# Design review: a minibinder against ribosomal protein L25

The target was 60S ribosomal protein L25, a component of the large subunit of the eukaryotic ribosome.

Target sequence: MDAYKVIVSPIASETAMKKVEDGNILVFQVDIKANKNQIKSAVKELYEVDVQYVHTLVRPNGTKKAYIRLTADHDALDVANRIGYI

Starting 65-residue minibinder: DEEEERERLLARIARVAQRFKDAGWGDAVEDFLDPDWAELDAEALEQIAEILEDAFEEYLEEAEQ

The two are predicted to dock like this:
């Protein structure tokens, strides 16, 4: 699956930004069919970072949200700035 | 100490996971309920607990509409 089809859009809510700052965690809406390995690979390809783990959940509206913790070598805040979260 | 903190965090996660299951929403967070918790540090466990608690509140709000 194409990385841009796996990663649908960034999620920039107040709680998501706290995960960026406090947990080194990026938060994305991902394709409902995407598994953790596809998400991990897509993030590594798109943002050139290493991923420690991926967790997903399904929101009440039926969309899949992914929480992606980066390794200590990478700063999720820097990635968020590059993609325009600020 | 760290072992006691981890035990509290694991219990916190287990409680919210059970609330999802009791409400019939366990499928929404199945991925969070099957990880290898032994490999995660306390910071990661705290983040997971917060994520699940926030998601449960979102489900409650939707159900109350």
């Amino acid at each position: 699956m194409d990385a841009y089809k796996v990663i649908v859009s960034p999620i920039a809510s107040e709680t998501a930004m706290k995960k960026v700052e406090d947990g080194n965690i990026l938060v994305f809406q991902v394709d409902i069919k995407a598994n953790k390995n596809q998400i991990k690979s897509a993030v590594k390809e798109l943002y050139e970072v290493d991923v420690q783990y991926v967790h997903t959940l399904v929101r009440p509206n039926g969309t899949k949200k992914a929480y992606i913790r980066l390794t200590a070598d990478h700063d999720a805040l820097d990635v968020a700035n590059r993609i325009g979260y600020i | 100490d760290e072992e006691e903190e981890r035990e509290r965090l694991l219990a916190r996660i287990a409680r919210v996971a059970q609330r999802f299951k009791d409400a019939g929403w366990g499928d929404a967070v199945e991925d969070f309920l099957d990880p290898d918790w032994a490999e995660l540090d306390a910071e990661a466990l705290e983040q997971i607990a917060e994520i699940l608690e926030d998601a449960f509140e979102e489900y409650l709000e939707e159900a109350e509409q």

The site centred on the target's strands, where I25, Y53, H55, L57 and Y67 offered packing surface and T56 and V58 offered backbone hydrogen bonds. Around them lay the loop residue P60 and the basic side chains of K19, K36, K64 and R69. The binder approached with its second and third helices and the loop between them.

Every structure and binding outcome here came from prediction, with nothing measured. A script chose each candidate's substitutions and applied them to the best design so far, called the template, against which the candidate was then ranked.

## 1. A28E, F32M, I51F

The candidate carrying A28E, F32M and I51F ranked lower than the starting design. The binder's F32 had rested against target H55, T56, L57 and Y67, whereas methionine reached only L57. F51 took over part of that surface, the pose shifted, and position 28 lost its backbone hydrogen bond with target V58. The new ring apparently could not stand in for the old one.

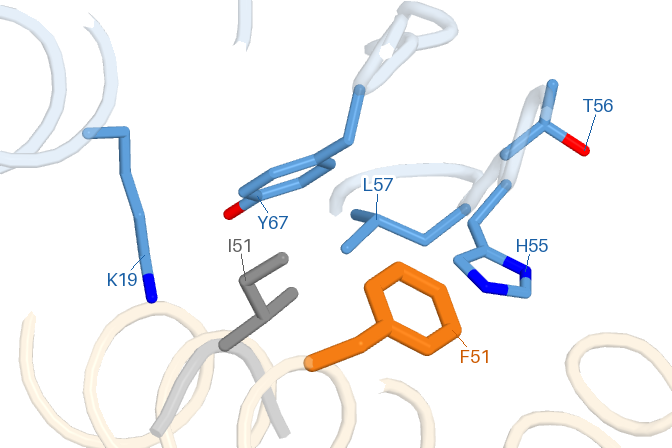
I51F beside target K19, H55, L57 and Y67, with the old side chain gray, the new one orange and target residues blue. Each close-up shows one of several predicted models, with close polar atoms joined by dashes; the text goes by what most predictions agree on, which may be fewer bonds.

## 2. D31A, F32V, E43L

Predicted binding was weaker with D31A, F32V and E43L. Removing the two acids eliminated salt bridges to target K36 and R69. Valine made backbone hydrogen bonds with target H55 and T56 but packed only against L57, probably too little to replace an aromatic ring.

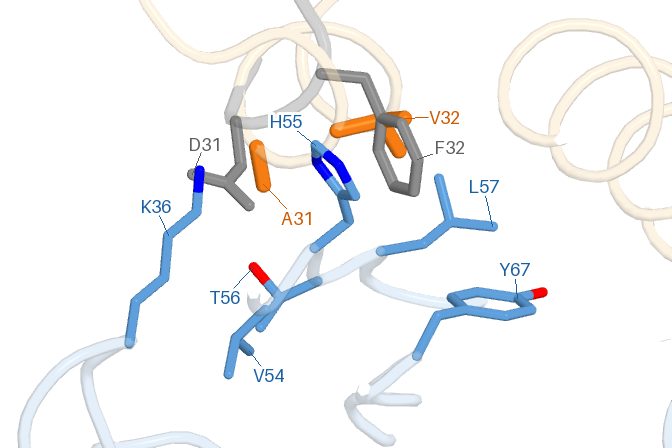
F32V and D31A near target K36, H55, T56 and L57.

## 3. E39G, E46R, E53Q

E39G, E46R and E53Q were predicted to be tolerated, leaving the rank about the same. None of these binder positions touched the target steadily before or after, which may explain why the change in charge mattered so little. The starting design remained the template.

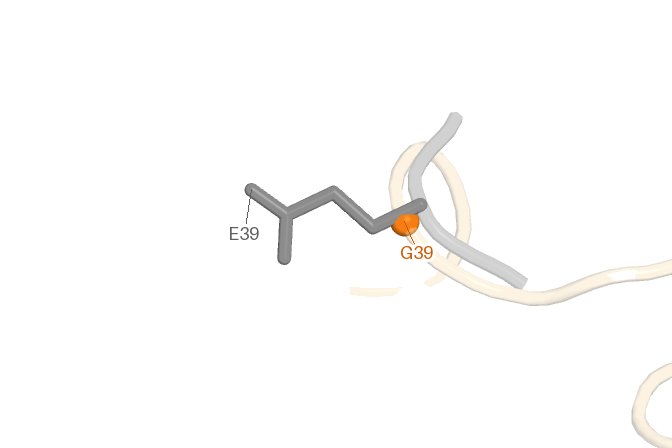
E39G, with no target residue near enough to be drawn.

## 4. P35T, A44D

Together, P35T and A44D were predicted to stabilize the complex, and both entered the template. In the binder's loop, T35 formed a hydrogen bond to target H55 where proline had made no steady contact. On the third helix, D44 kept alanine's packing against target Y53, hydrogen-bonded to it and formed a salt bridge with R69.

Nearby, binder D31 traded its salt bridge with target K36 for a backbone hydrogen bond, and binder F32 and D34 gained backbone bonds to target T56 and K36, respectively. Either substitution could have driven the gain.

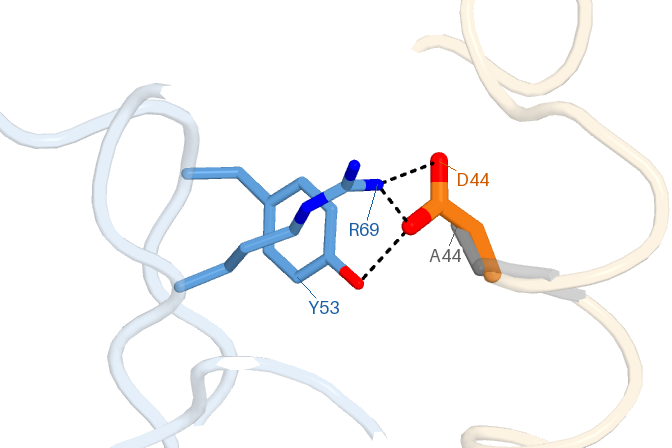
A44D beside target Y53 and R69.

## 5. V29R, D41E, E43K

With V29R, D41E and E43K, the candidate ranked far lower than the new template. Position 29 still only grazed target L57, while positions 41 and 43 lost faint contacts with target R69 and D22. Binder F32 and D34 also lost their new backbone bonds. Adding positive charge opposite a basic site was a plausible cause, since the direct contacts explained little.

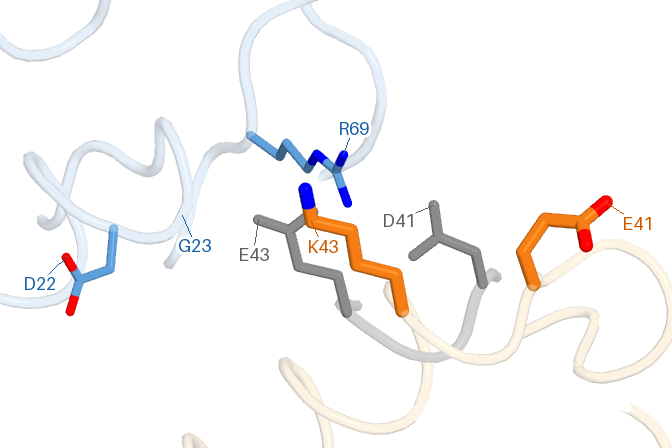
E43K and D41E near target D22, G23 and R69.

## 6. F32D, E62A

F32D with E62A was predicted to be severely damaging. Alanine at 62 still lay against target P60, but aspartate at 32 retained only target H55 from the ring's broad footprint. Hydrogen bonds from binder D34, T35 and D44 also disappeared. The likelier culprit was F32D, which put a small, charged group where a large nonpolar one had packed.

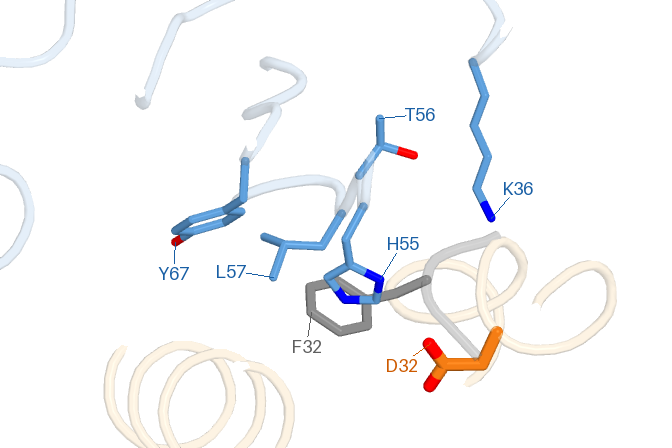
F32D among target K36, H55, T56, L57 and Y67.

## 7. D31W, F32H, Y59F

Predicted binding became much weaker after D31W, F32H and Y59F. H32 made no steady contact, and W31 leaned on target H55 instead of bonding to K36. F59 still packed against target R59 and P60 but, lacking tyrosine's hydroxyl, lost the hydrogen bond to the V58 backbone. In this combination, a smaller, polar ring at 32 seemed a poor replacement for phenylalanine.

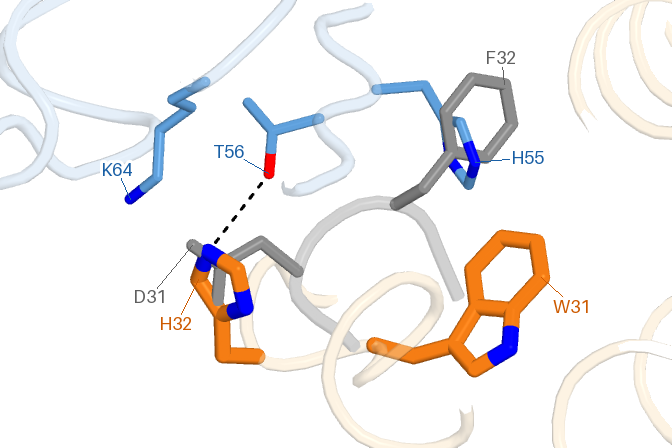
F32H and D31W near target H55, T56 and K64, with the old binder laid onto the new pose.

## 8. D34Q, E58G

The pairing of D34Q and E58G ranked lower. Q34 preserved the backbone hydrogen bond to target K36, while glycine gave up most of glutamate's contact with target P60. Glycine may also have loosened the third helix, and both substitutions removed negative charge.

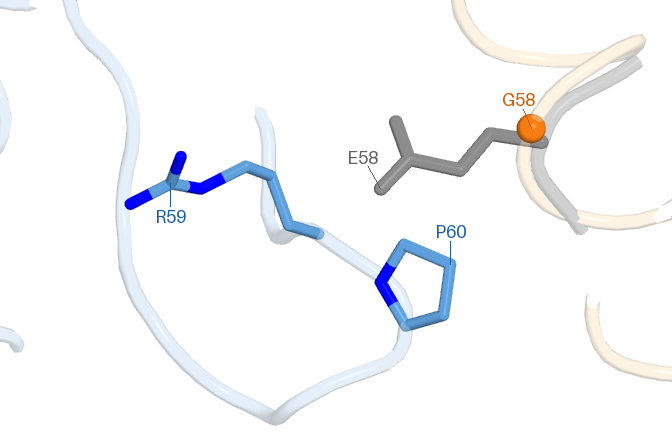
E58G beside target R59 and P60.

## 9. D1S, E43D, I48T

The candidate with D1S, E43D and I48T ranked higher and became the template. Binder E43 had only brushed target D22, whereas the shorter aspartate formed a salt bridge with R69. T48 maintained isoleucine's packing against target H55 and added a hydrogen bond, a good chemical match for a polar ring.

Binder T35 switched from bonding to packing with that histidine, D44 moved its hydrogen bond from target Y53 to Q52, and binder D31 gained a salt bridge to target K64. S1 made no steady contact, so the other two substitutions were the likelier contributors, though neither was isolated.

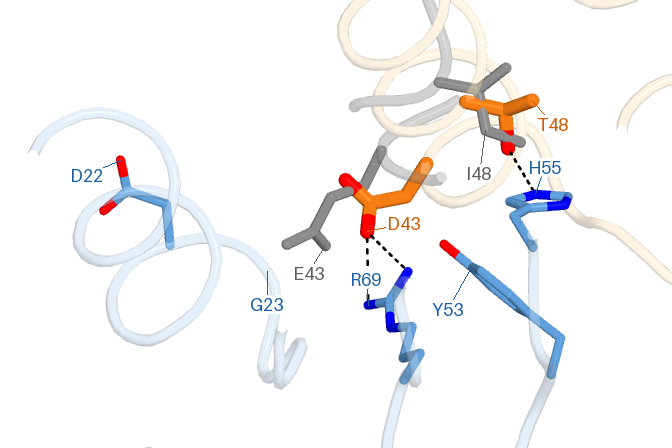
I48T and E43D near target D22, Y53, H55 and R69.

## 10. L40M, Q47Y

L40M and Q47Y were predicted to destabilize the complex. M40 extended the loop's contact from target Y53 to H55. Y47 exchanged glutamine's hydrogen bond to target K19 for one to the D22 backbone. Binder D43 and E50 lost their salt bridges, a cost that a new bridge from binder D54 to target K19 apparently did not cover.

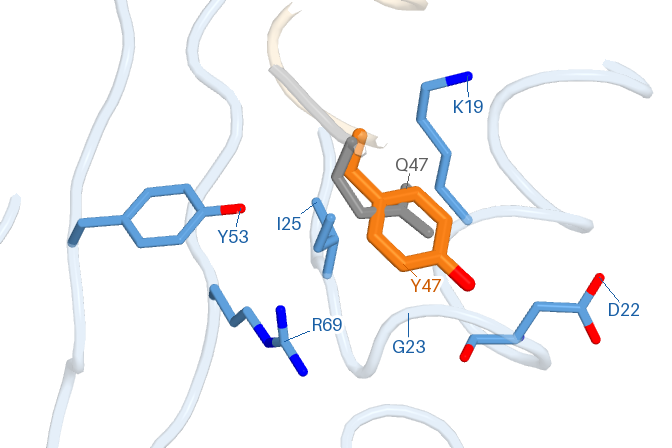
Q47Y among target K19, D22, G23 and I25.

## 11. D31Y, D44N, E62W

Combining D31Y, D44N and E62W gave weaker predicted binding. N44 still met target Q52, Y53 and R69, but a neutral amide could not form the salt bridge. Y31 likewise lost the bridge to target K64, and W62 simply kept the contact with target P60. The pattern suggested that charge mattered beyond contact alone.

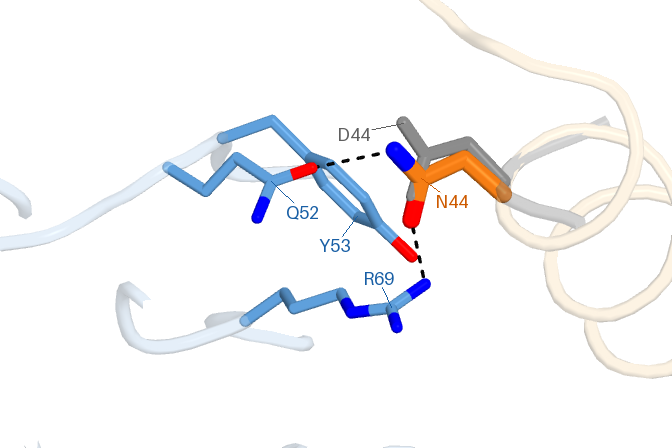
D44N beside target Q52, Y53 and R69.

## 12. D31V, D44H, Q47W

D31V, D44H and Q47W produced a candidate that ranked far lower. Tryptophan spread across target I25, Y53, V54, H55, Y67 and R69. However, binder positions 31, 44 and 50 lost their salt bridges, and A28 lost its backbone bond with target V58. The bulky ring may have gained its footprint by displacing the rest of the interface.

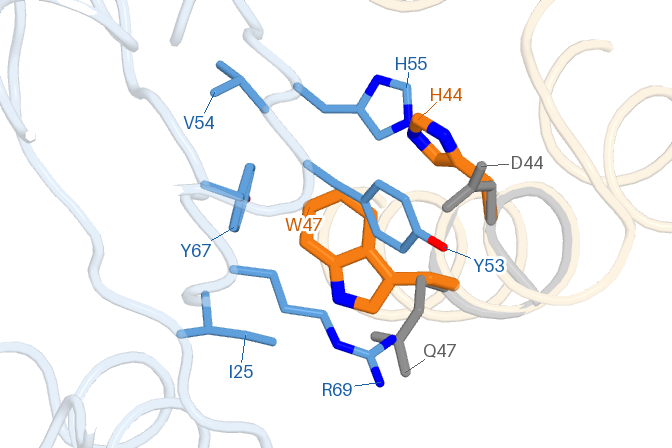
Q47W and D44H near target I25, Y53, H55, Y67 and R69, with the old binder laid onto the new pose.

## 13. R12Q, T35E, L40M

The set R12Q, T35E and L40M was predicted to be highly damaging. Position 12 stayed out of contact, E35 added a salt bridge to target K36 while remaining against H55, and M40 reached that histidine as well as target Y53. These contacts did not explain the large drop.

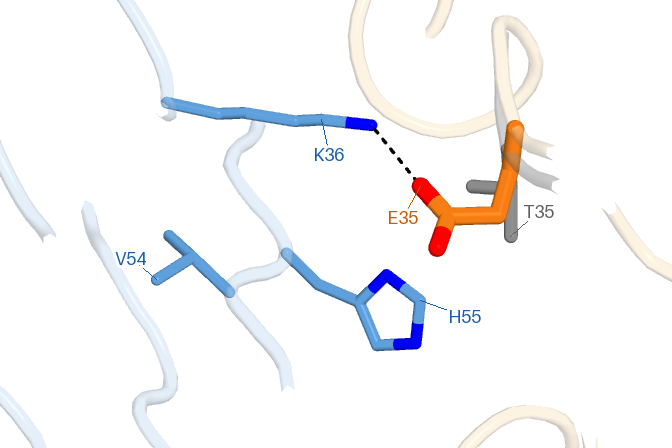
T35E beside target K36, V54 and H55.

## 14. K21I, E50I

Predicted binding weakened with K21I and E50I. Position 21, on the first helix, had no steady contact in either form. I50 could not keep glutamate's salt bridge to target K19, and binder Q47 lost its hydrogen bond to the same lysine. Depriving K19 of these polar partners was the most direct explanation.

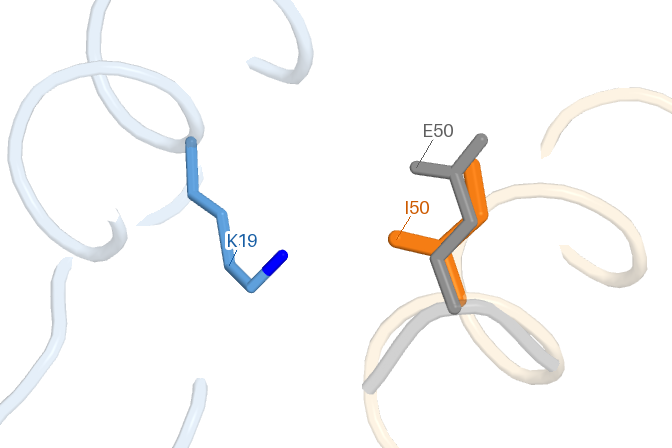
E50I beside target K19.

## 15. V29I, D34S, D44S

This candidate introduced V29I, D34S and D44S and ranked lower. Serine at 44 still touched target Y53, but had only a hydrogen bond to R69 and none to Q52. S34 lost the backbone bond to target K36, and I29 lost a marginal contact with target L57. As with asparagine and histidine, the result was consistent with a preference for an acid at 44.

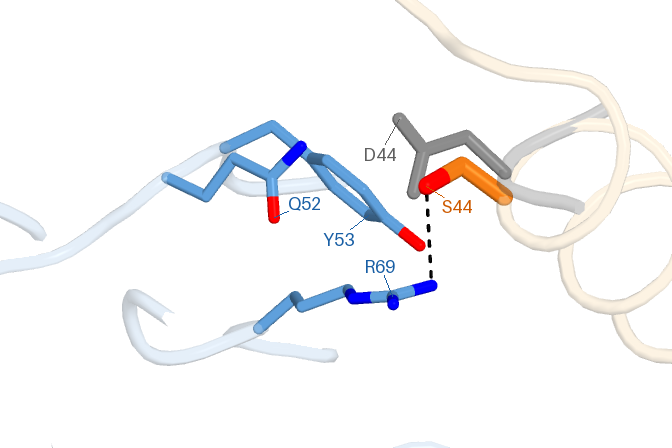
D44S beside target Q52, Y53 and R69.

## 16. T35A, D43E

T35A and the reversion D43E were predicted to destabilize the complex. Alanine only skimmed target K36 and H55, where threonine had packed against the histidine. Glutamate at 43 gave up the salt bridge with target R69 and again just grazed D22. This mirrored candidate 9 and suggested that the acid's length mattered, although T35A may have shared the cost.

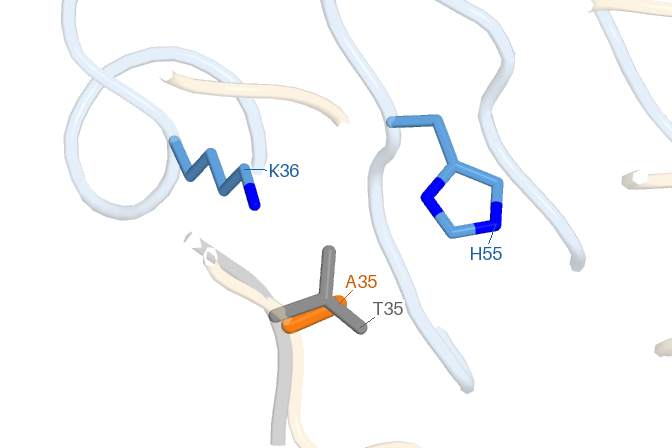
T35A near target K36 and H55.

## 17. D34N, Q47Y

With D34N and Q47Y, predicted binding was weaker. N34 retained the backbone bond to target K36, while tyrosine again bonded to the target's D22 backbone instead of K19. The salt bridges from binder D43 and E50 vanished as in candidate 10, pointing to the shared Q47Y as the probable cause.

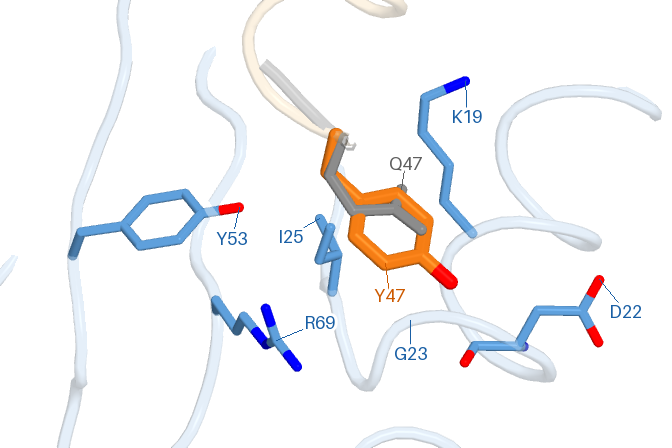
Q47Y near target K19, D22, I25 and R69.

## 18. A28M, D34W, Q47Y

The combination of A28M, D34W and Q47Y ranked much lower. M28 and W34 kept their backbone hydrogen bonds, and methionine added packing against target V58 and P60. Y47 lay against target D22, G23, I25 and R69, and binder D43 and E50 again lost their bridges. Extra bulk at 28 or 34 may have deepened the penalty, but the contacts did not establish this.

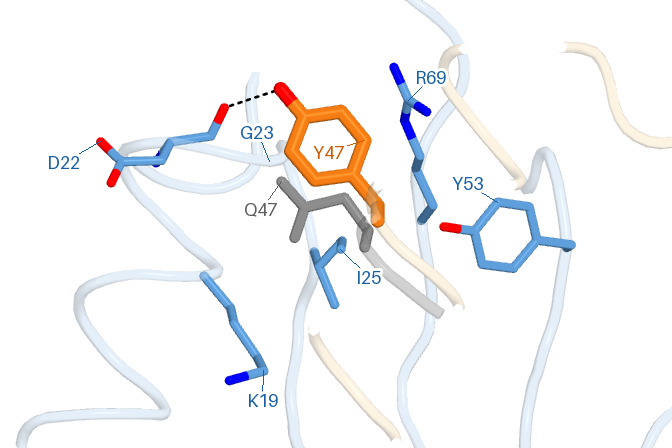
Q47Y among target D22, G23, I25 and R69.

## 19. W37Y, Q47Y

W37Y plus Q47Y was predicted to be damaging. Neither ring at loop position 37 touched the target steadily, and Y47 once more left target K19 for the D22 backbone. Binder D31 moved its salt bridge from target K64 to K36, and binder F32 lost its backbone bond with target T56. An effect of W37Y on the loop's shape could not be excluded.

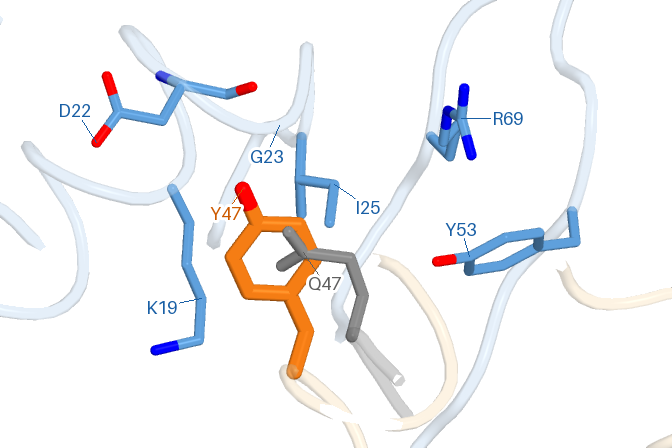
Q47Y beside target K19, D22, G23 and I25.

## The final design and what the predictions favor

Candidate 9 was the best design overall and ranked far higher than the start. It carried P35T and A44D from candidate 4, together with D1S, E43D and I48T.

Final sequence: SEEEERERLLARIARVAQRFKDAGWGDAVEDFLDTDWAELDADDLEQTAEILEDAFEEYLEEAEQ

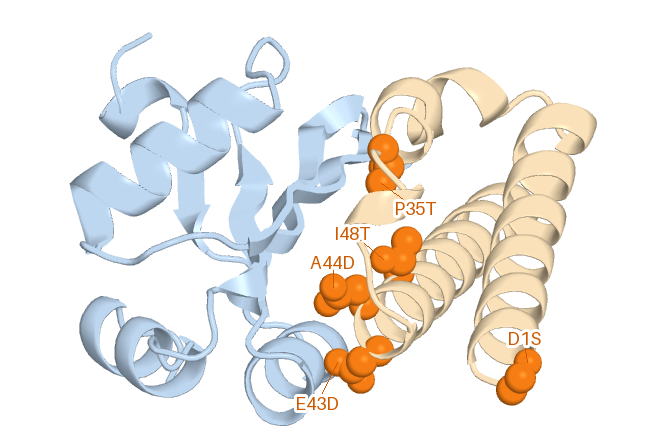
The final complex, with the target pale blue, the binder pale orange and side chains that differ from the start as orange spheres.

The predictions favored a compact nonpolar patch supported by backbone hydrogen bonds. Binder F32 covered target H55, T56 and L57, with binder I51 against target K19 and Y67. Binder A28 and Y59 bonded to the target's V58 backbone, while binder E58, Y59 and E62 gathered around target P60. Every candidate that replaced F32 ranked lower.

Around this patch, the predictions favored acids facing the target's basic residues: aspartates at binder 43 and 44 for R69, aspartate at 31 for K64, and glutamate at 50, assisted by glutamine at 47, for K19. Small polar threonines at binder 35 and 48 appeared to suit target H55.

The predictions disfavored removing those acids, adding positive charge near the site, placing glycine at binder 58 and putting large aromatics at binder 47, even when the rings added contacts. Because substitutions always came in groups, these preferences remained inferences, best supported where they recurred, at binder positions 32, 43, 44 and 47.